Designing a nanobody against a Rieske protein

The surface that the nanobody covers has two parts: a run of strands carrying several charged side chains, and neighbouring loops rich in histidine and cysteine. It belongs to a Rieske (2Fe-2S) protein from the Terrabacteria group, and the sequence may represent just one domain. Every structure and outcome here is a computed prediction, and none comes from an assay.

Target: MAEFITVAATSDVEEGAAKAFEVKGAEVAVARSGSALYAFSDICTHRHCNLSMGGEIDGTTIRCECHGSMFSMETGEVIEGPATEAIKTYGVREQDGQIQVEA

Starting nanobody: QVQLVESGGGLVQAGGSLRLSCAASGSLDGVNKQGWYRQAPGKQRELVAAILLEGYRAYADSVKGRFTLSRDNAKNTVYLQMNSLKPEDTAVYYCNVVGDQRYWGQGTQVTVSS

Folding the sequences together gives this model.
């Protein structure tokens, strides 16, 4: 059964930034953009670069620093290659001063 | 199977430096990423830094400019040089290797006093 797992305090992920956490064996990025949170696999599907590490957030998209693949943080869809596979997305919420990922 | 041996943790005053080492051995074929996570009390493991097989190095924003990864391929060892340490860096640091499976070290405590 999926459950919400606390990964950080609300203030730990700033606007326009992302951090990655190990959640039930997965590498999960949490990003804040436009006051919304997004949670998604931190692993770019092109060559496994970490999206949270230097990834460029613009609106609801994140661009991988390594080779420029771009993904929707909302849906995980590839917007621009060289990646061809979507990234997994996760439920995420803020509750009681905590950021929680549904996994 | 991959075996990881971590060392270099300890107690240091703010502004000080530590160097963590992670020696990897065993069946290293297929390893494509090595790095460090850290875990502060009450939190999940947070990615700190990673190095890919291609040599690309990535760092969390909170440590950029202060932490430096390096790799000695002859020794299959990754180092994390931690400079200008802050109390916020206090955590157990875990070495991580990713290949066919994900492997973790035992963790080494880093404590930064103010």
């Amino acid at each position: 059964m999926a459950e919400f797992i606390t990964v950080a305090a609300t203030s730990d992920v700033e606007e326009g930034a992302a951090k990655a956490f190990e959640v039930k064996g997965a590498e999960v990025a949490v990003a804040r953009s436009g006051s919304a949170l997004y949670a998604f696999s931190d692993i770019c599907t092109h060559r496994h670069c970490n999206l949270s590490m230097g990834g460029e957030i613009d609106g609801t998209t994140i661009r991988c620093e390594c080779h420029g693949s771009m993904f929707s943080m909302e849906t995980g869809e590839v917007i621009e290659g060289p990646a061809t596979e979507a990234i997994k997305t996760y439920g995420v919420r803020e509750q009681d001063g905590q950021i929680q990922v549904e996994a | 199977q991959v075996q990881l041996v971590e060392s270099g943790g300890g107690l240091v005053q703010a502004g000080g430096s530590l160097r963590l080492s992670c020696a990897a051995s065993g069946s290293l074929d297929g390893v494509n990423k090595q790095g460090w996570y850290r875990q502060a009390p009450g939190k999940q493991r947070e990615l700190v830094a990673a190095i890919l097989l291609e040599g690309y190095r990535a760092y969390a924003d909170s440590v950029k400019g202060r932490f430096t990864l390096s790799r000695d391929n002859a020794k299959n060892t990754v180092y994390l040089q931690m400079n200008s340490l802050k109390p916020e860096d206090t955590a157990v640091y875990y070495c991580n290797v990713v290949g066919d499976q994900r492997y973790w070290g035992q963790g080494t405590q880093v404590t930064v006093s103010s």

Numbering runs sequentially along each chain, without an antibody scheme. At the start, the binder's framework lies along the target's strands, CDR2 faces the loops, and Lys33 of CDR1 bridges the two regions. A script picks the changes, always in the binder, and each step is compared with the parent sequence, meaning the best design so far.

1. Serine goes in place of Leu52 and histidine in place of Tyr56, both in CDR2, with phenylalanine in place of Val98 in CDR3. Leu52 rests on target Cys49, Tyr56 meets target Glu65 and Cys66, and Val98 has no lasting partner. Computed binding goes up sharply, and this becomes the parent sequence. Ser52 only grazes Cys49, His56 stays against Cys66, and Phe98 reaches target Ile43 and His48. Less crowding and a new aromatic contact may both help, but this step cannot separate them.

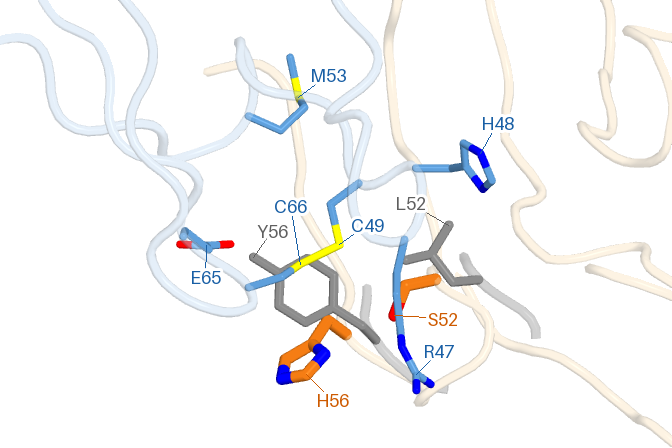
Histidine in place of Tyr56 and serine in place of Leu52 near target Cys49, Glu65 and Cys66, with old side chains gray, new ones orange and target residues blue. In every panel, a dashed line is a polar contact in that particular model; the discussion ignores those that don't recur across predictions.

2. CDR2 takes valine in place of Ala50, alanine in place of Ser52 and tyrosine in place of Glu54. Ala50 and Ser52 brush target Asn50 and Cys49 respectively, while Glu54 forms a salt bridge with target Arg47 and a hydrogen bond with His67. The design ranks worse. Val50 adds no real contact, Ala52 has none, and Tyr54 merely skims target Cys66. Losing the charge pair is a plausible cause, though it is not isolated.

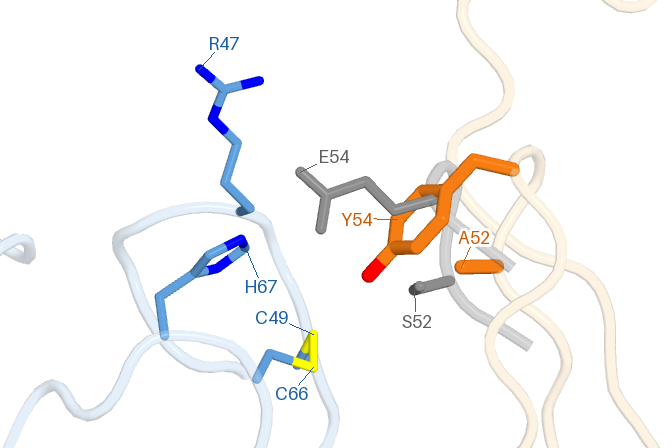
Tyrosine in place of Glu54 and alanine in place of Ser52, with target Arg47, Cys49, Cys66 and His67.

3. The changes are tyrosine in place of Glu54, lysine in place of Ala58 and tyrosine in place of Phe98. The old residues meet target Arg47 and His67, Met53, and Ile43 and His48, respectively. Together they are predicted to be severely damaging. No reliable bound arrangement emerges, so there are no contacts to assign the blame.

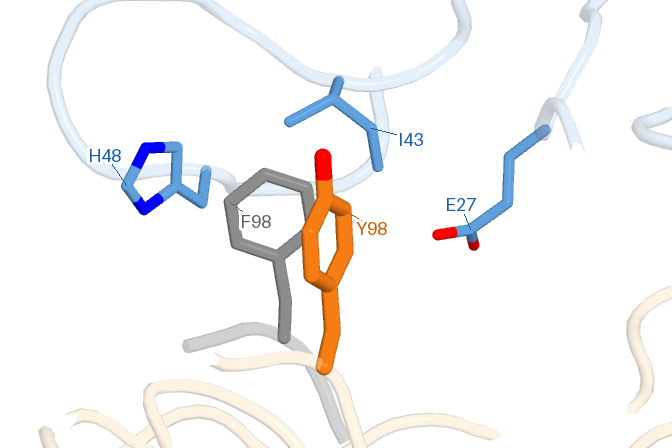
Tyrosine in place of Phe98, with target Glu27, Ile43 and His48.

4. CDR3 gets lysine in place of Asn96, which only just reaches target Glu27. Computed binding goes down. Lysine forms no salt bridge with that glutamate, and the binder's Asn32 and Phe98 each lose a contact with target His48. The longer side chain probably unsettles its neighbours.

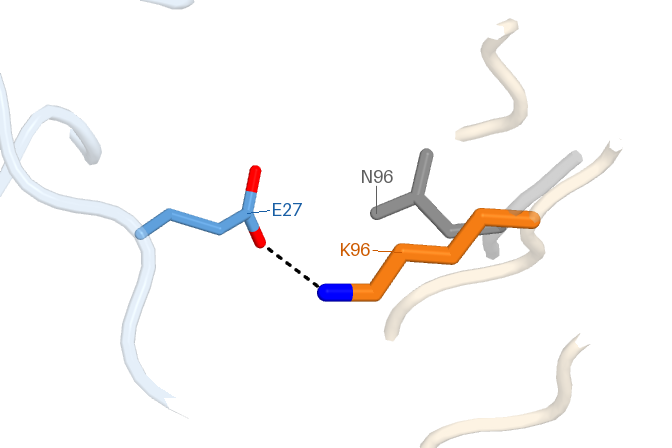
Lysine in place of Asn96, beside target Glu27.

5. Arginine goes in place of Ala58, a CDR2 residue lying against target Met53. This ranks worse, even though arginine keeps that contact and adds a salt bridge to target Glu65. The cost of accommodating a long, charged side chain may outweigh the new pairing.

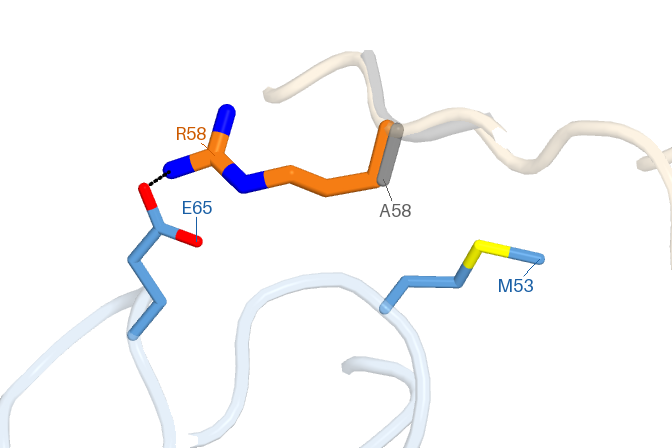
Arginine in place of Ala58, with target Met53 and Glu65.

6. This step puts glutamine in place of Ala58, phenylalanine in place of Asn96 and histidine in place of Phe98. The originals sit on target Met53, near Glu27, and on Ile43 and His48, respectively. Computed binding goes down steeply. The complex cannot be modelled with confidence, which leaves the cause open.

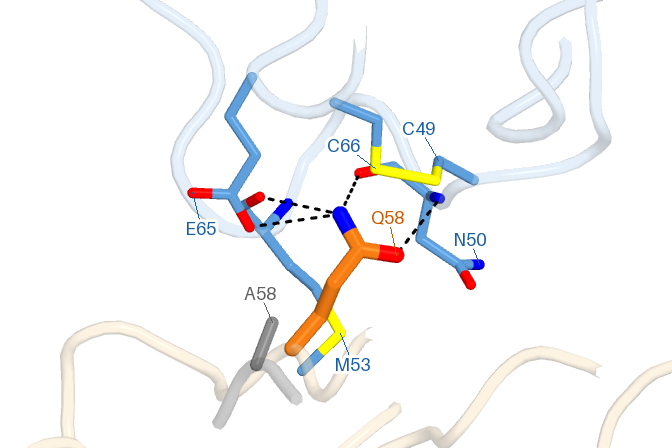
Glutamine in place of Ala58, with target Asn50, Met53 and Glu65.

7. Serine is tried in place of His56, whose ring lies on target Cys66. The change is predicted to be very damaging. Serine makes no consistent contact, suggesting that this position needs enough reach to cover the cysteine, as both histidine and the original tyrosine do.

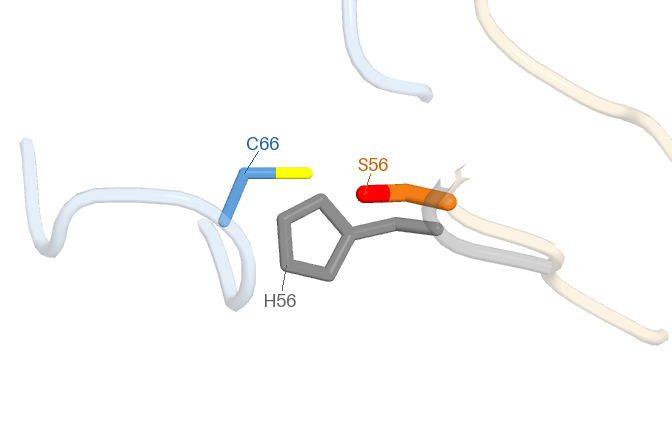
Serine in place of His56, near target Cys66.

8. The binder receives tyrosine in place of Ser52, which lightly touches target Cys49. It ranks far worse. Tyrosine contacts target Cys49 and Cys66 and hydrogen-bonds to Asn50, but the binder's His56 loses its hold on Cys66. The large ring seems to displace a more useful neighbour.

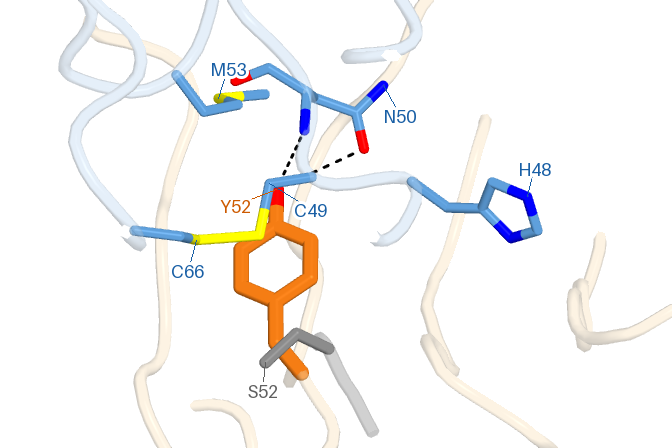
Tyrosine in place of Ser52, with target Cys49, Asn50 and Cys66.

9. In CDR2, tyrosine stands in place of Arg57, which has no regular partner on the target. The change is predicted to be tolerated, with no clear gain, so the parent sequence stays. Tyrosine finds no partner either, and the contacts gained and lost elsewhere apparently balance out.

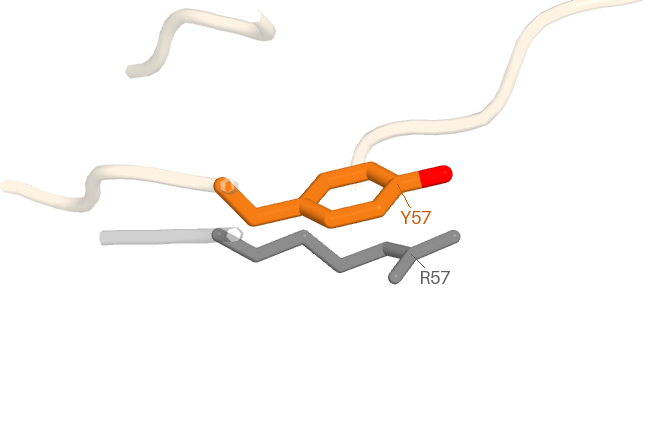
Tyrosine in place of Arg57, with no target residue close enough to draw.

10. Glycine goes in place of Ala58, removing the methyl group that rests on target Met53. Computed binding goes up, and the change is carried forward. Glycine hardly touches Met53, so extra contact is not the explanation. More room or greater backbone freedom may let CDR2 settle, which would also fit the arginine result.

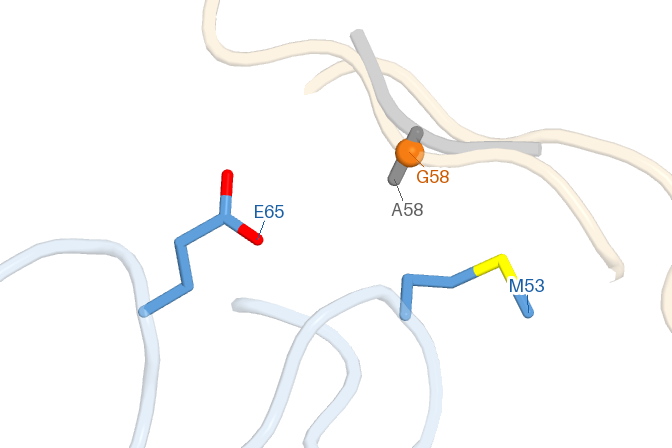
Glycine in place of Ala58, with target Met53 and Glu65.

11. Next comes glycine in place of Asn96, at the fringe of target Glu27. The design ranks worse. Gly96 makes no contact, and target Glu22 trades packing with the binder's Tyr37 for a salt bridge with its Arg102. Since lysine also fares poorly, a medium-sized polar side chain may best support this area.

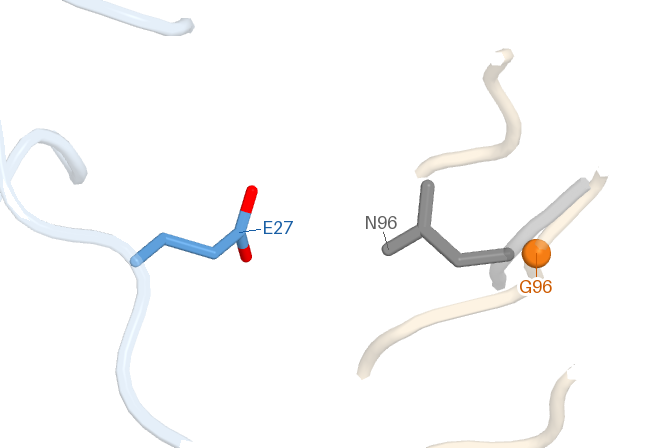
Glycine in place of Asn96, near target Glu27.

12. CDR2 takes serine in place of Leu53, which does not engage the target. Computed binding holds about level, and the change is not kept. Serine is equally uninvolved, probably explaining why polarity matters little here.

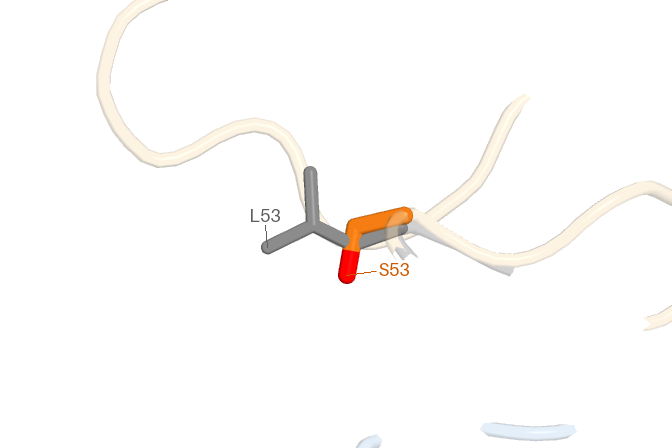
Serine in place of Leu53, with no target residue within drawing range.

13. This step combines tryptophan in place of Tyr59, lysine in place of Asn96 and threonine in place of Arg102. Tyr59 grazes target Met53, while in CDR3 Asn96 grazes target Glu27 and Arg102 forms a salt bridge with it. The set ranks much worse. Lys96 takes over the bridge, Thr102 loses contact, and Trp59 remains marginal. Lysine is already unfavorable alone, but its share of this drop is unknown.

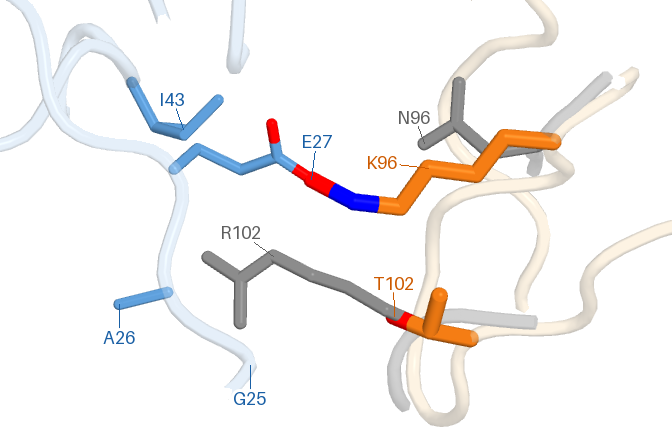
Threonine in place of Arg102 and lysine in place of Asn96, with target Ala26, Glu27 and Ile43.

14. Histidine goes in place of Ala50, which sits just within reach of target Asn50. The change is predicted to be highly damaging. The ring presses on target Cys49, Asn50 and Met53 and hydrogen-bonds to Asn50, while the binder's Tyr37 loses its packing on target Glu22. Bulk here probably disturbs how the nanobody sits.

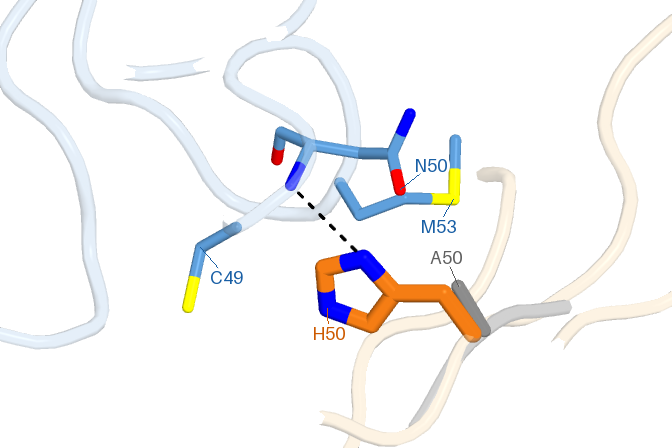
Histidine in place of Ala50, with target Cys49, Asn50 and Met53.

15. CDR2 gets histidine in place of Tyr59, a residue in slight contact with target Met53. The design ranks about the same, leaving the parent sequence in place. Histidine's contact is just as faint, so this position seems peripheral.

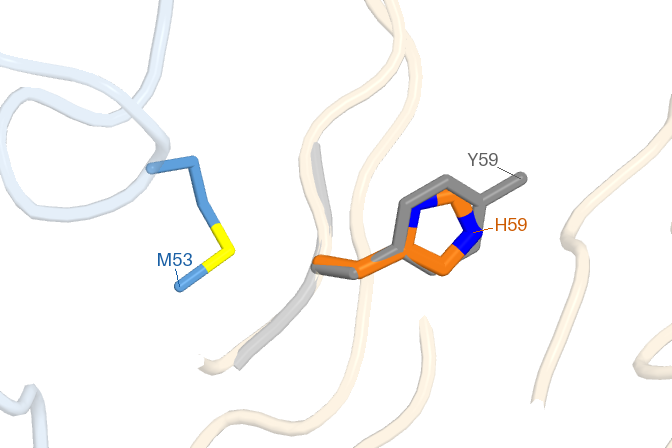
Histidine in place of Tyr59, near target Met53.

16. Leucine returns in place of Ser52, which skims target Cys49. Computed binding goes down by a wide margin. Leucine sits against Cys49 again, while the binder's Tyr37 loses contact with target Phe21. Together with the tyrosine result, this implies that position 52 is cramped and that serine contributes to the gain in step 1.

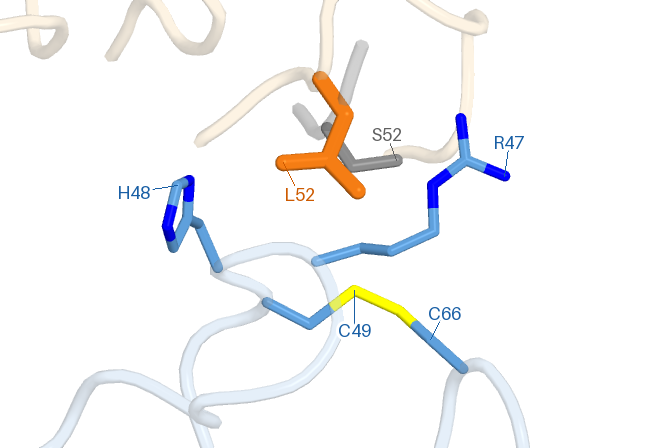
Leucine in place of Ser52, with target His48, Cys49 and Cys66.

17. Glutamate goes in place of Arg102, the CDR3 residue paired with target Glu27. The reversal is predicted to be advantageous and joins the parent sequence. Glu102 lies against Glu27 despite their like charges, which cannot itself explain the gain. The benefit may be indirect: the binder's Asn96 now hydrogen-bonds to Glu27, its Lys33 to target Asn50, and its Phe98 packs against target Ile43.

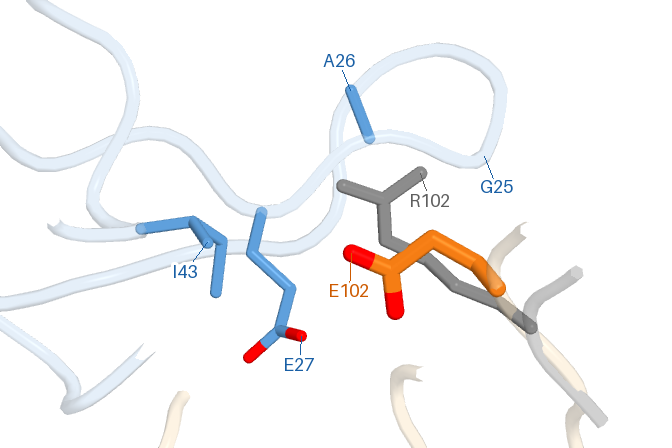
Glutamate in place of Arg102, with target Ala26, Glu27 and Ile43.

18. The changes are tyrosine in place of Asn32 in CDR1, aspartate in place of Gly58 and isoleucine in place of Glu102. Asn32 hydrogen-bonds to target His48, Gly58 grazes Met53, and Glu102 lies against Glu27. The design ranks far worse. Tyr32 touches His48 without the hydrogen bond, Asp58 meets Met53 but brings negative charge near target Glu65, and Ile102 shifts to target Ala26. Any of these could contribute.

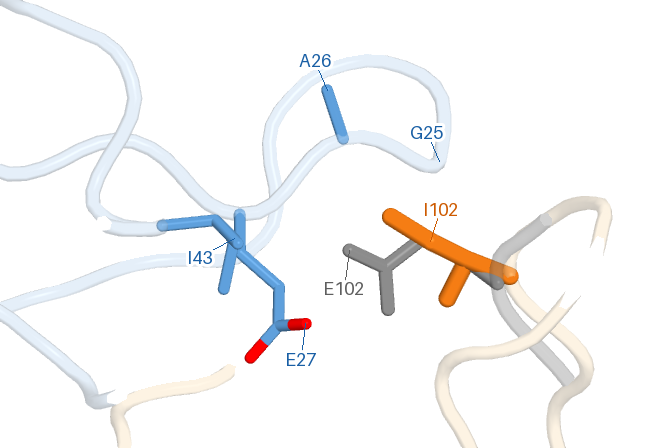
Isoleucine in place of Glu102, with target Ala26, Glu27 and Ile43.

The best design is the one from step 17, carrying Ser52, His56, Gly58, Phe98 and Glu102. It ranks far better than the start, and its interface is predicted with confidence.

Final nanobody: QVQLVESGGGLVQAGGSLRLSCAASGSLDGVNKQGWYRQAPGKQRELVAAISLEGHRGYADSVKGRFTLSRDNAKNTVYLQMNSLKPEDTAVYYCNVFGDQEYWGQGTQVTVSS

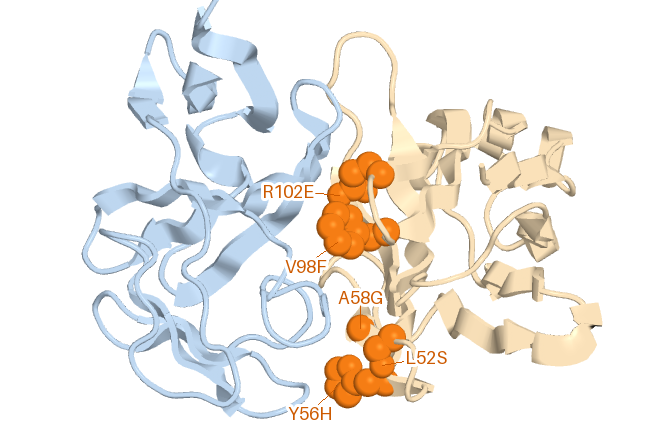
The final complex, with the target pale blue, the binder pale orange and side chains that differ from the start as orange spheres.

Along the target's strands, the predictions favor a design that retains its framework contacts, although no step varies them. The backbones of binder Arg45 and Leu47 pair with target Glu22 and Ala20, and binder Glu46 bridges to target Lys19. Binder Tyr37 covers target Phe21, Glu22 and Glu27, and that last glutamate also receives a salt bridge from binder Lys33.

At the loops, the predictions favor a ring at binder position 56 to cover target Cys66, with little bulk around it: alanine at 50, serine at 52 and glycine at 58. Asparagine suits binder position 96, and glutamate ranks above arginine at 102. The binder's Asn32 on target His48, Glu54 on Arg47, and Phe98 on Ile43 and His48 also look worth keeping, though they are only varied in combinations. Binder positions 53, 57 and 59 tolerate the single changes tried. The main thing to avoid is enlarging binder positions 50, 52 or 58, where added contacts, even hydrogen bonds or a salt bridge, come with weaker predicted binding.